The target was a DUF222 domain-containing protein from an unclassified Curtobacterium, and the binder was a 119-residue nanobody.

Target: MTDANDTRRPEQDAAKLGLVVVGEAAALQSGDEAAMDASEANIRETVDELVDVPLTDRQEEVMERLAQAGGTLTAGLSGALAARTGTSVDDVLEGAARSIVWQERLTEEREDAGPSDIGRQDDQDGQQPA

Starting design: QVQLQESGGGLVQAGGSLRLSCAASGSIERIKFAGWYRQAPGKLRELVAAIASDGSTYYADSVKGRFTISRDNAKNTVYLQMNSLKAEDTAVYYCNALIKSSGRLGFYWGQGTQVTVSS

Predicted complex (target, then binder):
Amino acid sequence: MTDANDTRRPEQDAAKLGLVVVGEAAALQSGDEAAMDASEANIRETVDELVDVPLTDRQEEVMERLAQAGGTLTAGLSGALAARTGTSVDDVLEGAARSIVWQERLTEEREDAGPSDIGRQDDQDGQQPA
Amino acid sequence: QVQLQESGGGLVQAGGSLRLSCAASGSIERIKFAGWYRQAPGKLRELVAAIASDGSTYYADSVKGRFTISRDNAKNTVYLQMNSLKAEDTAVYYCNALIKSSGRLGFYWGQGTQVTVSS
Repeated sequence: MTDANDTRRPEQDAAKLGLVVVGEAAALQSGDEAAMDASEANIRETVDELVDVPLTDRQEEVMERLAQAGGTLTAGLSGALAARTGTSVDDVLEGAARSIVWQERLTEEREDAGPSDIGRQDDQDGQQPA
Repeated sequence: QVQLQESGGGLVQAGGSLRLSCAASGSIERIKFAGWYRQAPGKLRELVAAIASDGSTYYADSVKGRFTISRDNAKNTVYLQMNSLKAEDTAVYYCNALIKSSGRLGFYWGQGTQVTVSS
């Protein structure tokens, strides 16, 4: 019987890949060469970590191009959303990173209208202890 | 150029505590979103904790109640306080962050710091 920590967890892999895409989108929105170079390195390192076997040069390039395509789409959509909602691209991209990391699960537990209608308790009221 | 550097790792006995720091260098305006990850030998890097610019936090179930992520915007540093350490916490710990620097947003990883918990 294997330990749960030994088992590949697809949601963790998806989160790492999603954050790489957000980072590429951030670099594209900035237009800064150093940020884009850092994002390319980040993509490469993440692919190498997640794929536990040697890849051919072509296979690596295809995976990097997919991450870059995702970044390009995310950058465009984030810009459009920021413009429509009157928020900053920075805040939109932070929201995307947050959703990738934890809000999908938390949102489902809080907002699931099906079998969990009876337990909805999360309300933001700004309570601050002194 | 923005760089992230982790520190504070080391050897500690089970039940002990460590505090990791992730310092951003460069012309840092704001850390927007940051996370701590760990990679144990022979395993994939896993998310341990994250903190957003509004202060909201996330913790993996395996560390909830024992680890606390925090940040100090004046020092451009993110912390991971690790209490009640177990052998299973042995790993290289990495930070990443979405950082605004000189009007530009970027996403960066640190180089990692080793945490070894002896029993």

Numbering ran sequentially along each chain, without an antibody scheme. All structures and effects came from computation, and none was measured experimentally.

The starting design lay across a largely helical surface. CDR1 and CDR2 faced the target stretch from D90 to W102, where binder K32 formed salt bridges with target D91 and E94, and binder D54 with target R98. CDR3 reached target D90 and L93 and residues between L19 and A38. The framework added contacts with target R8, K16, N42, E49, V101 and R105.

## Mutant 1: R104P

The predicted verdict on R104P was reduced binding. In CDR3, R104 had packed against target S30 and D32, whereas proline touched only D32. Binder S56 also lost its hydrogen bond to target R98, and binder K100 its packing on target D90. Proline may have constrained the loop while removing a positive charge near D32.

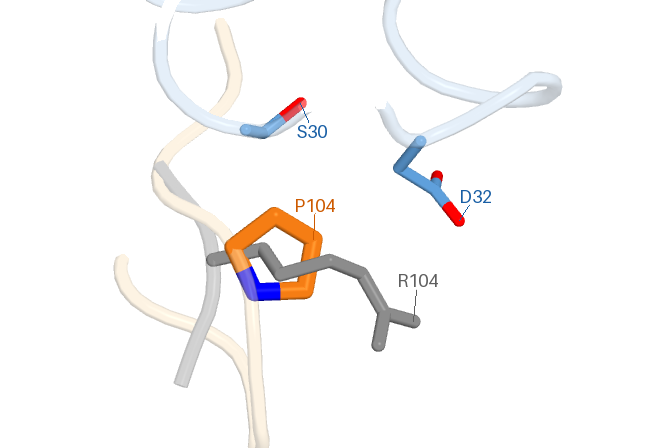
R104P beside target S30 and D32, with the old side chain gray, the new one orange and target residues blue. These views use one predicted model apiece and draw its polar contacts as dashes; some don't hold up in repeat predictions, and the text doesn't count them.

## Mutant 2: K100H

Adding K100H was expected to make binding much weaker. K100, in CDR3, had packed against target D90 and formed a salt bridge with it, but the mutant could not be placed reliably. Histidine, shorter and mostly uncharged, probably could not sustain that pairing.

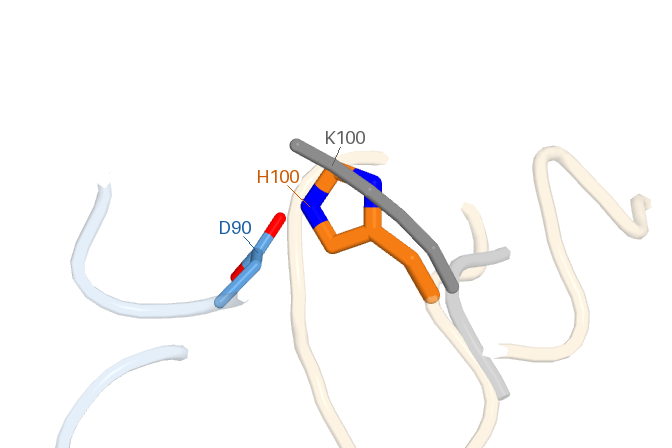
K100H laid onto the earlier design's pose, with target D90.

## Mutant 3: Y58F and K100A

With Y58F and K100A, the working design was predicted to remain by far the better binder. No dependable pose emerged. Y58, in CDR2, had rested on target V101 and W102, and phenylalanine preserved its ring. Alanine removed the charge facing target D90, making it the likelier cause, although the replacements were not separated.

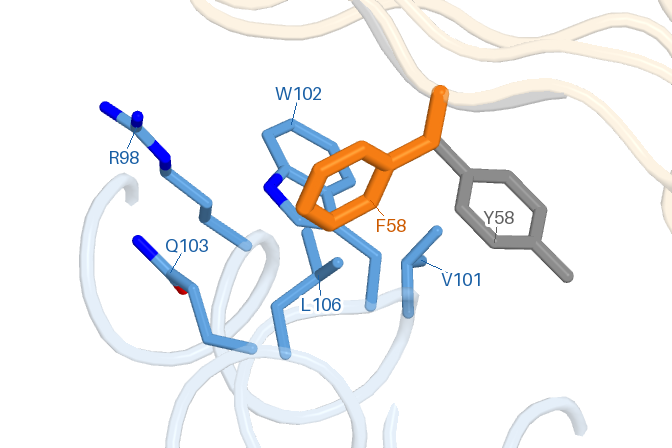
Y58F laid onto the earlier design's pose, with target R98, V101 and W102.

## Mutant 4: K32L and S102R

The computed effect of K32L with S102R was positive, and this became the working design. In CDR1, leucine kept the packing on target D90 and E94 but gave up the salt bridges to D91 and E94. Binder R30 now paired with D91, perhaps compensating. CDR3 position 102 made no steady contact as serine or arginine. Neither replacement could be credited alone.

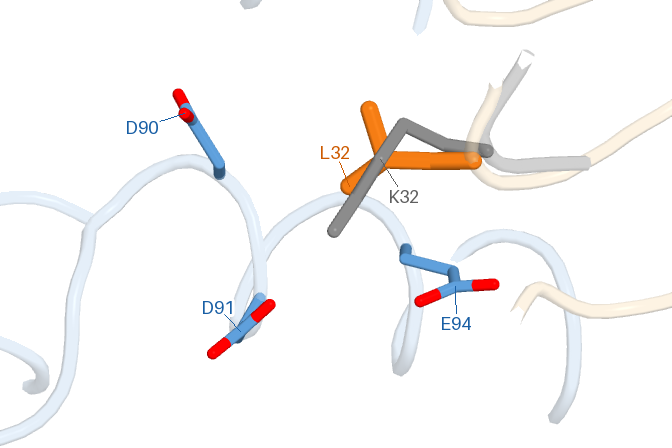
K32L with target D90, D91 and E94.

## Mutant 5: Y58V

The binder with Y58V was a stronger predicted hit and was carried forward. Tyrosine had by now been packing on target V101, W102 and R105, and valine retained W102 and R105. Binder L47 lost a backbone hydrogen bond to target Q12. A compact hydrophobic group apparently sufficed, but the contacts did not explain the gain.

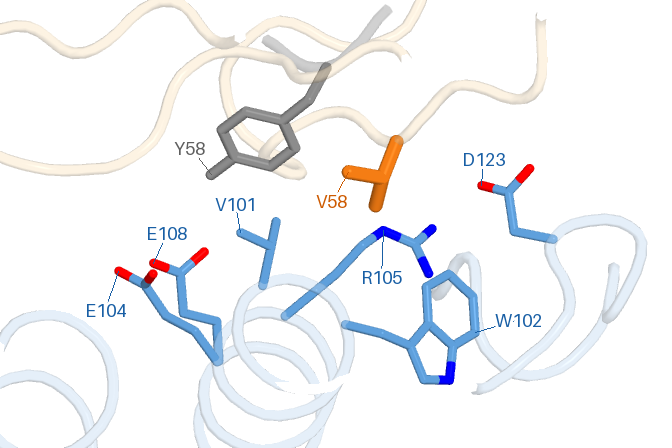
Y58V with target V101, W102 and R105.

## Mutant 6: L98N and R104Y

The modelled verdict on L98N with R104Y was sharply reduced binding, without a trustworthy pose. In CDR3, L98 had packed on target L93 and E94, while R104 had touched target S30 and formed a salt bridge with D32. Losing either the hydrophobic contact or the charge could have been responsible.

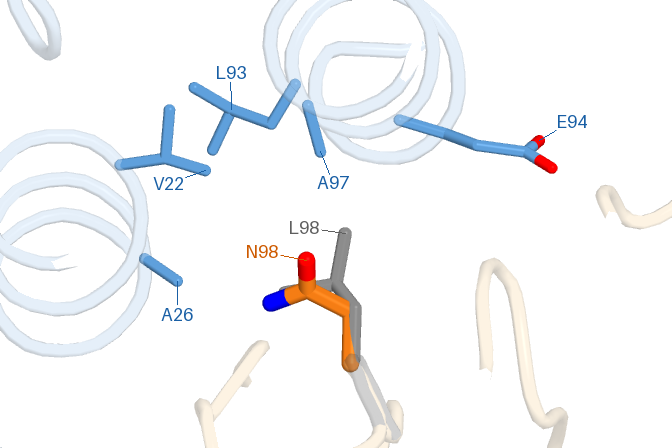
L98N laid onto the earlier design's pose, with target L93 and E94.

## Mutant 7: F33D and K100H

Adding F33D and K100H was expected to weaken binding greatly, and the mutant had no reliable placement. F33, in CDR1, had covered target E94, A97, R98 and V101, a partly nonpolar patch that seemed ill-suited to aspartate. However, K100H, which removed the lysine facing target D90, had already been very damaging alone, so the cost of F33D remained unknown.

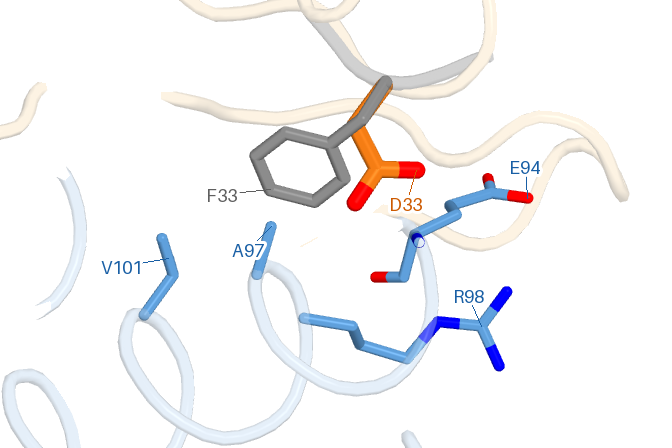
F33D laid onto the earlier design's pose, with target E94, A97, R98 and V101.

## Mutant 8: Y108R

Against Y108R, the working design was predicted to remain much the better binder. The CDR3 tyrosine had lain on target A35 and A38, and with arginine the pose became uncertain. These small nonpolar residues plausibly suited a flat ring better than a flexible, charged chain.

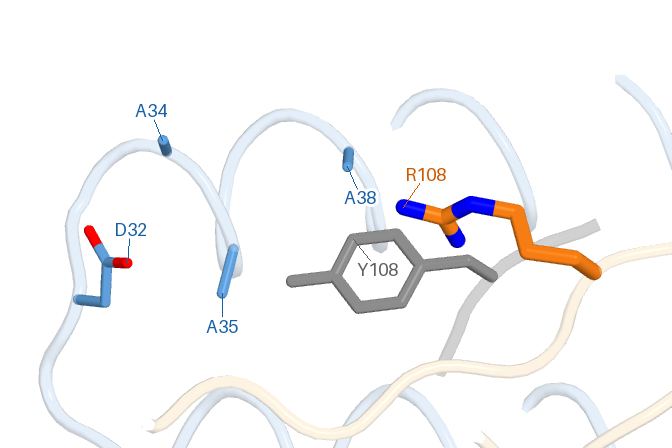
Y108R with target D32, A34, A35 and A38.

## Mutant 9: T57R and V58L

The computed effect of T57R with V58L was negative. In CDR2, T57 had made no steady contact, and arginine only grazed target W102. Leucine added target V101 to the W102 and R105 contacts of valine, while binder R104 lost its salt bridge to target D32. Extra bulk may have shifted the binder, but neither replacement was tested alone.

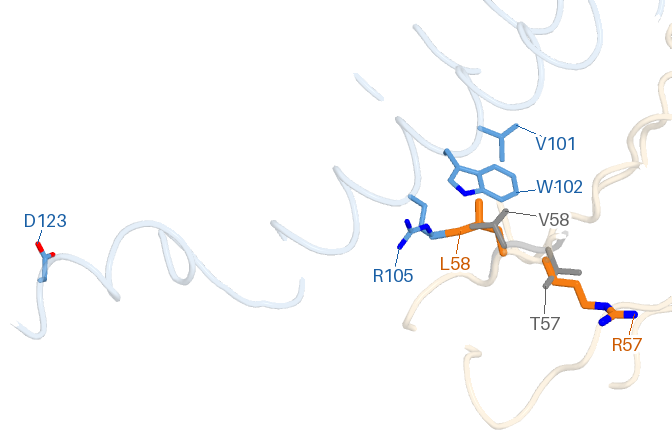
T57R and V58L with target V101, W102 and R105.

## Mutant 10: S56E and T57A

The binder with S56E and T57A was a stronger predicted hit and became the working design. S56 had only brushed target R98 and Q124. Glutamate packed on R98 and W102, forming a salt bridge with the former and a hydrogen bond with the latter. A57 made slight contact with W102, where threonine had made no steady contact.

Binder L47 and A52 gained packing on target R105 and R98, respectively, and binder K64 traded proximity to the like-charged R105 for a salt bridge with target E109. Binder W109 lost its packing on target N42. The glutamate offered the clearest rationale, although its contribution was not isolated.

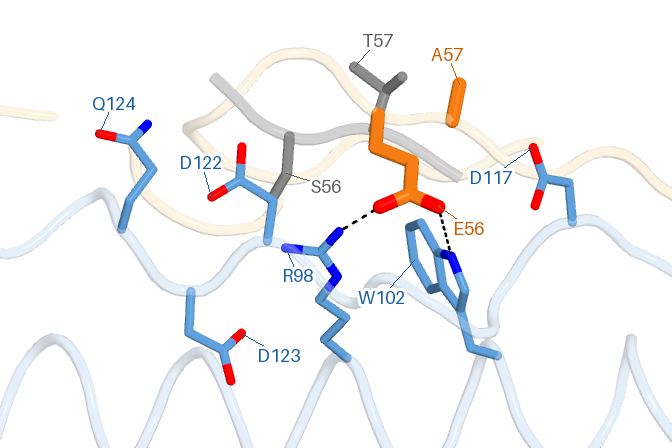
S56E and T57A with target R98, W102 and Q124.

## Mutant 11: D54E and K100Y

The predicted verdict on D54E with K100Y was greatly reduced binding, and no convincing pose was found. D54, in CDR2, had formed a salt bridge with target R98, and glutamate preserved its charge with a longer reach. Tyrosine removed the charge facing target D90, consistent with the earlier losses at binder position 100, though D54E may have contributed.

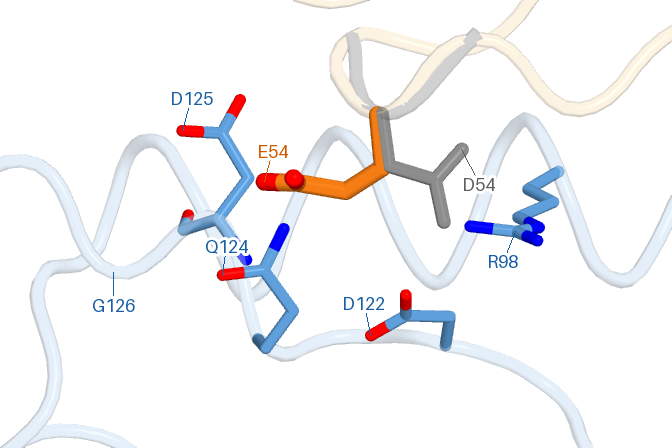
D54E laid onto the earlier design's pose, with target R98.

## Mutant 12: L105Y

Adding L105Y was expected to make binding far weaker. The CDR3 leucine had packed on target A26, D90 and L93, with a backbone hydrogen bond to S30. Tyrosine kept that packing, reached target Q29 and V89 and hydrogen-bonded to D90, but lost the S30 bond.

Binder R30 gained a salt bridge to target D90, and binder F107 a backbone hydrogen bond to target N42. Binder A52 and L98 lost their packing on target R98 and E94, respectively. Despite the new contacts, the larger ring may have disturbed the fit.

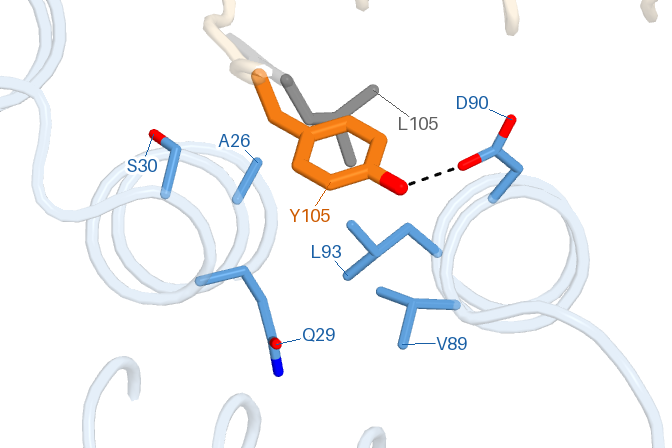
L105Y with target A26, Q29, S30, V89, D90 and L93.

## Mutant 13: Y59W

With Y59W, the working design was roughly matched in predicted binding, and it was retained. Both residues at this CDR2 position hydrogen-bonded to target R105 through the backbone, which probably explained the tolerance. Binder W109 regained packing on target N42, while binder K64 lost its salt bridge to target E109.

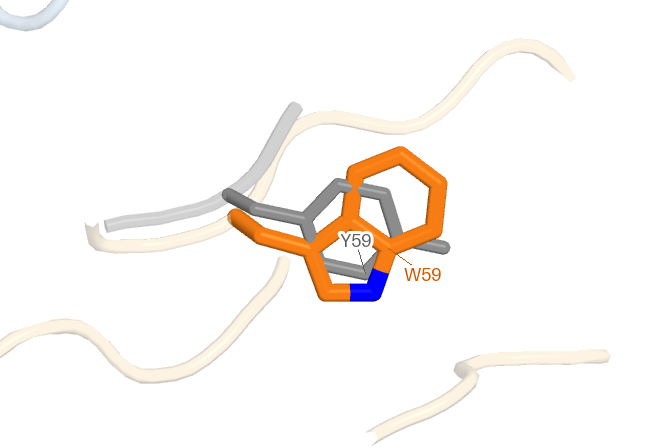
Y59W, with no target residue close enough to be drawn.

## Mutant 14: L105G

The computed effect of L105G was strongly negative. The packing of leucine and its backbone bond to target S30 gave way to faint contacts with target A26, A27, S30 and A35. Binder R45 lost a backbone hydrogen bond to target E49, and binder Y108 its packing on target A38. Together with L105Y, this suggested a site fitted to a medium-sized hydrophobic side chain.

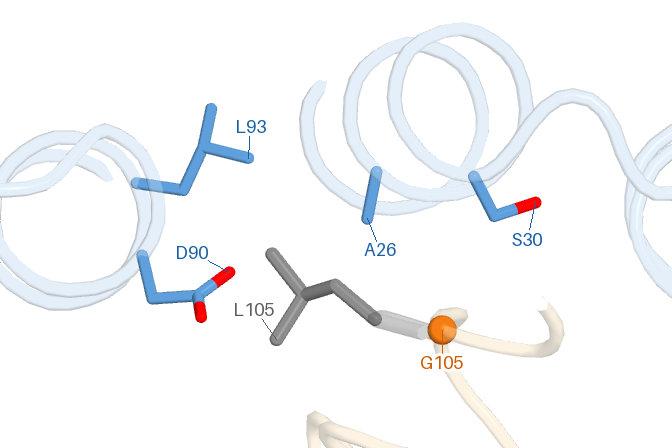
L105G with target A26, S30, D90 and L93.

## Mutant 15: A52G and D54G

The binder with A52G and D54G was a much weaker predicted hit. In CDR2, A52 had packed on target R98, whereas G52 only skimmed E94 and R98. G54 lost the R98 salt bridge and made no steady contact.

Binder F33, L47 and F107 lost packing on target W102, R105 and L19, respectively. Binder K64 again approached the like-charged R105, and binder W109 regained packing on target N42. Lost contacts and a looser loop were both plausible causes.

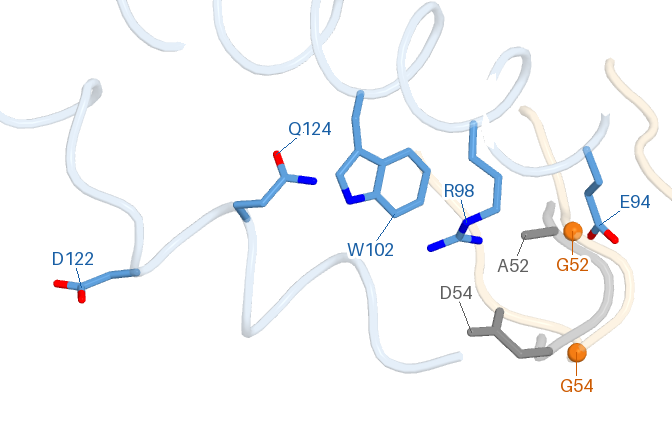
A52G and D54G with target E94, R98 and W102.

## Final design and the target's preferences

The best design was mutant 10, carrying K32L, S56E, T57A, Y58V and S102R. Its modelled interface was confident, and its predicted binding far exceeded that of the start.

Final design: QVQLQESGGGLVQAGGSLRLSCAASGSIERILFAGWYRQAPGKLRELVAAIASDGEAVYADSVKGRFTISRDNAKNTVYLQMNSLKAEDTAVYYCNALIKSRGRLGFYWGQGTQVTVSS

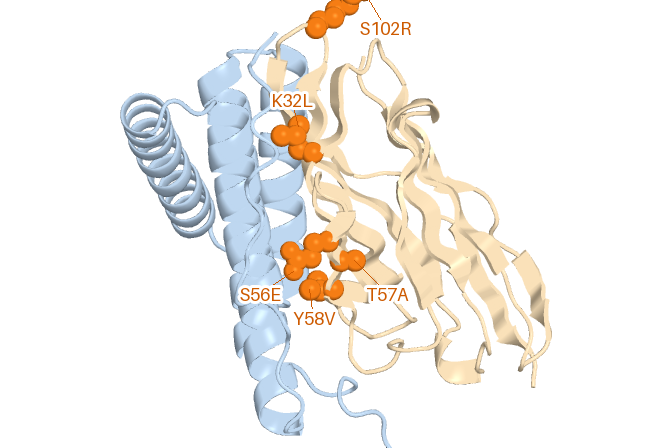
The final complex, with the target pale blue, the binder pale orange and side chains differing from the start as orange spheres.

The predictions favored matching charges along the target's D90 to R105 helix. Binder K100 faced target D90, and every mutant replacing it fared far worse. Binder R30 paired with target D91, and the acidic D54 and E56 with target R98, though these pairings were not tested individually.

They also favored nonpolar packing of suitable size: leucine at binder position 105 against target A26 and L93, valine at 58 against target W102, and tyrosine at 108 against target A35 and A38. Binder L32, F33 and L98 supplied further packing, with less direct evidence, while position 59 tolerated either aromatic residue tried.

The changes to avoid, on these predictions, were loss of binder K100, tyrosine or glycine at 105, arginine at 108, proline at 104, and paired glycines at 52 and 54. Additional contacts alone did not reliably signal better predicted binding.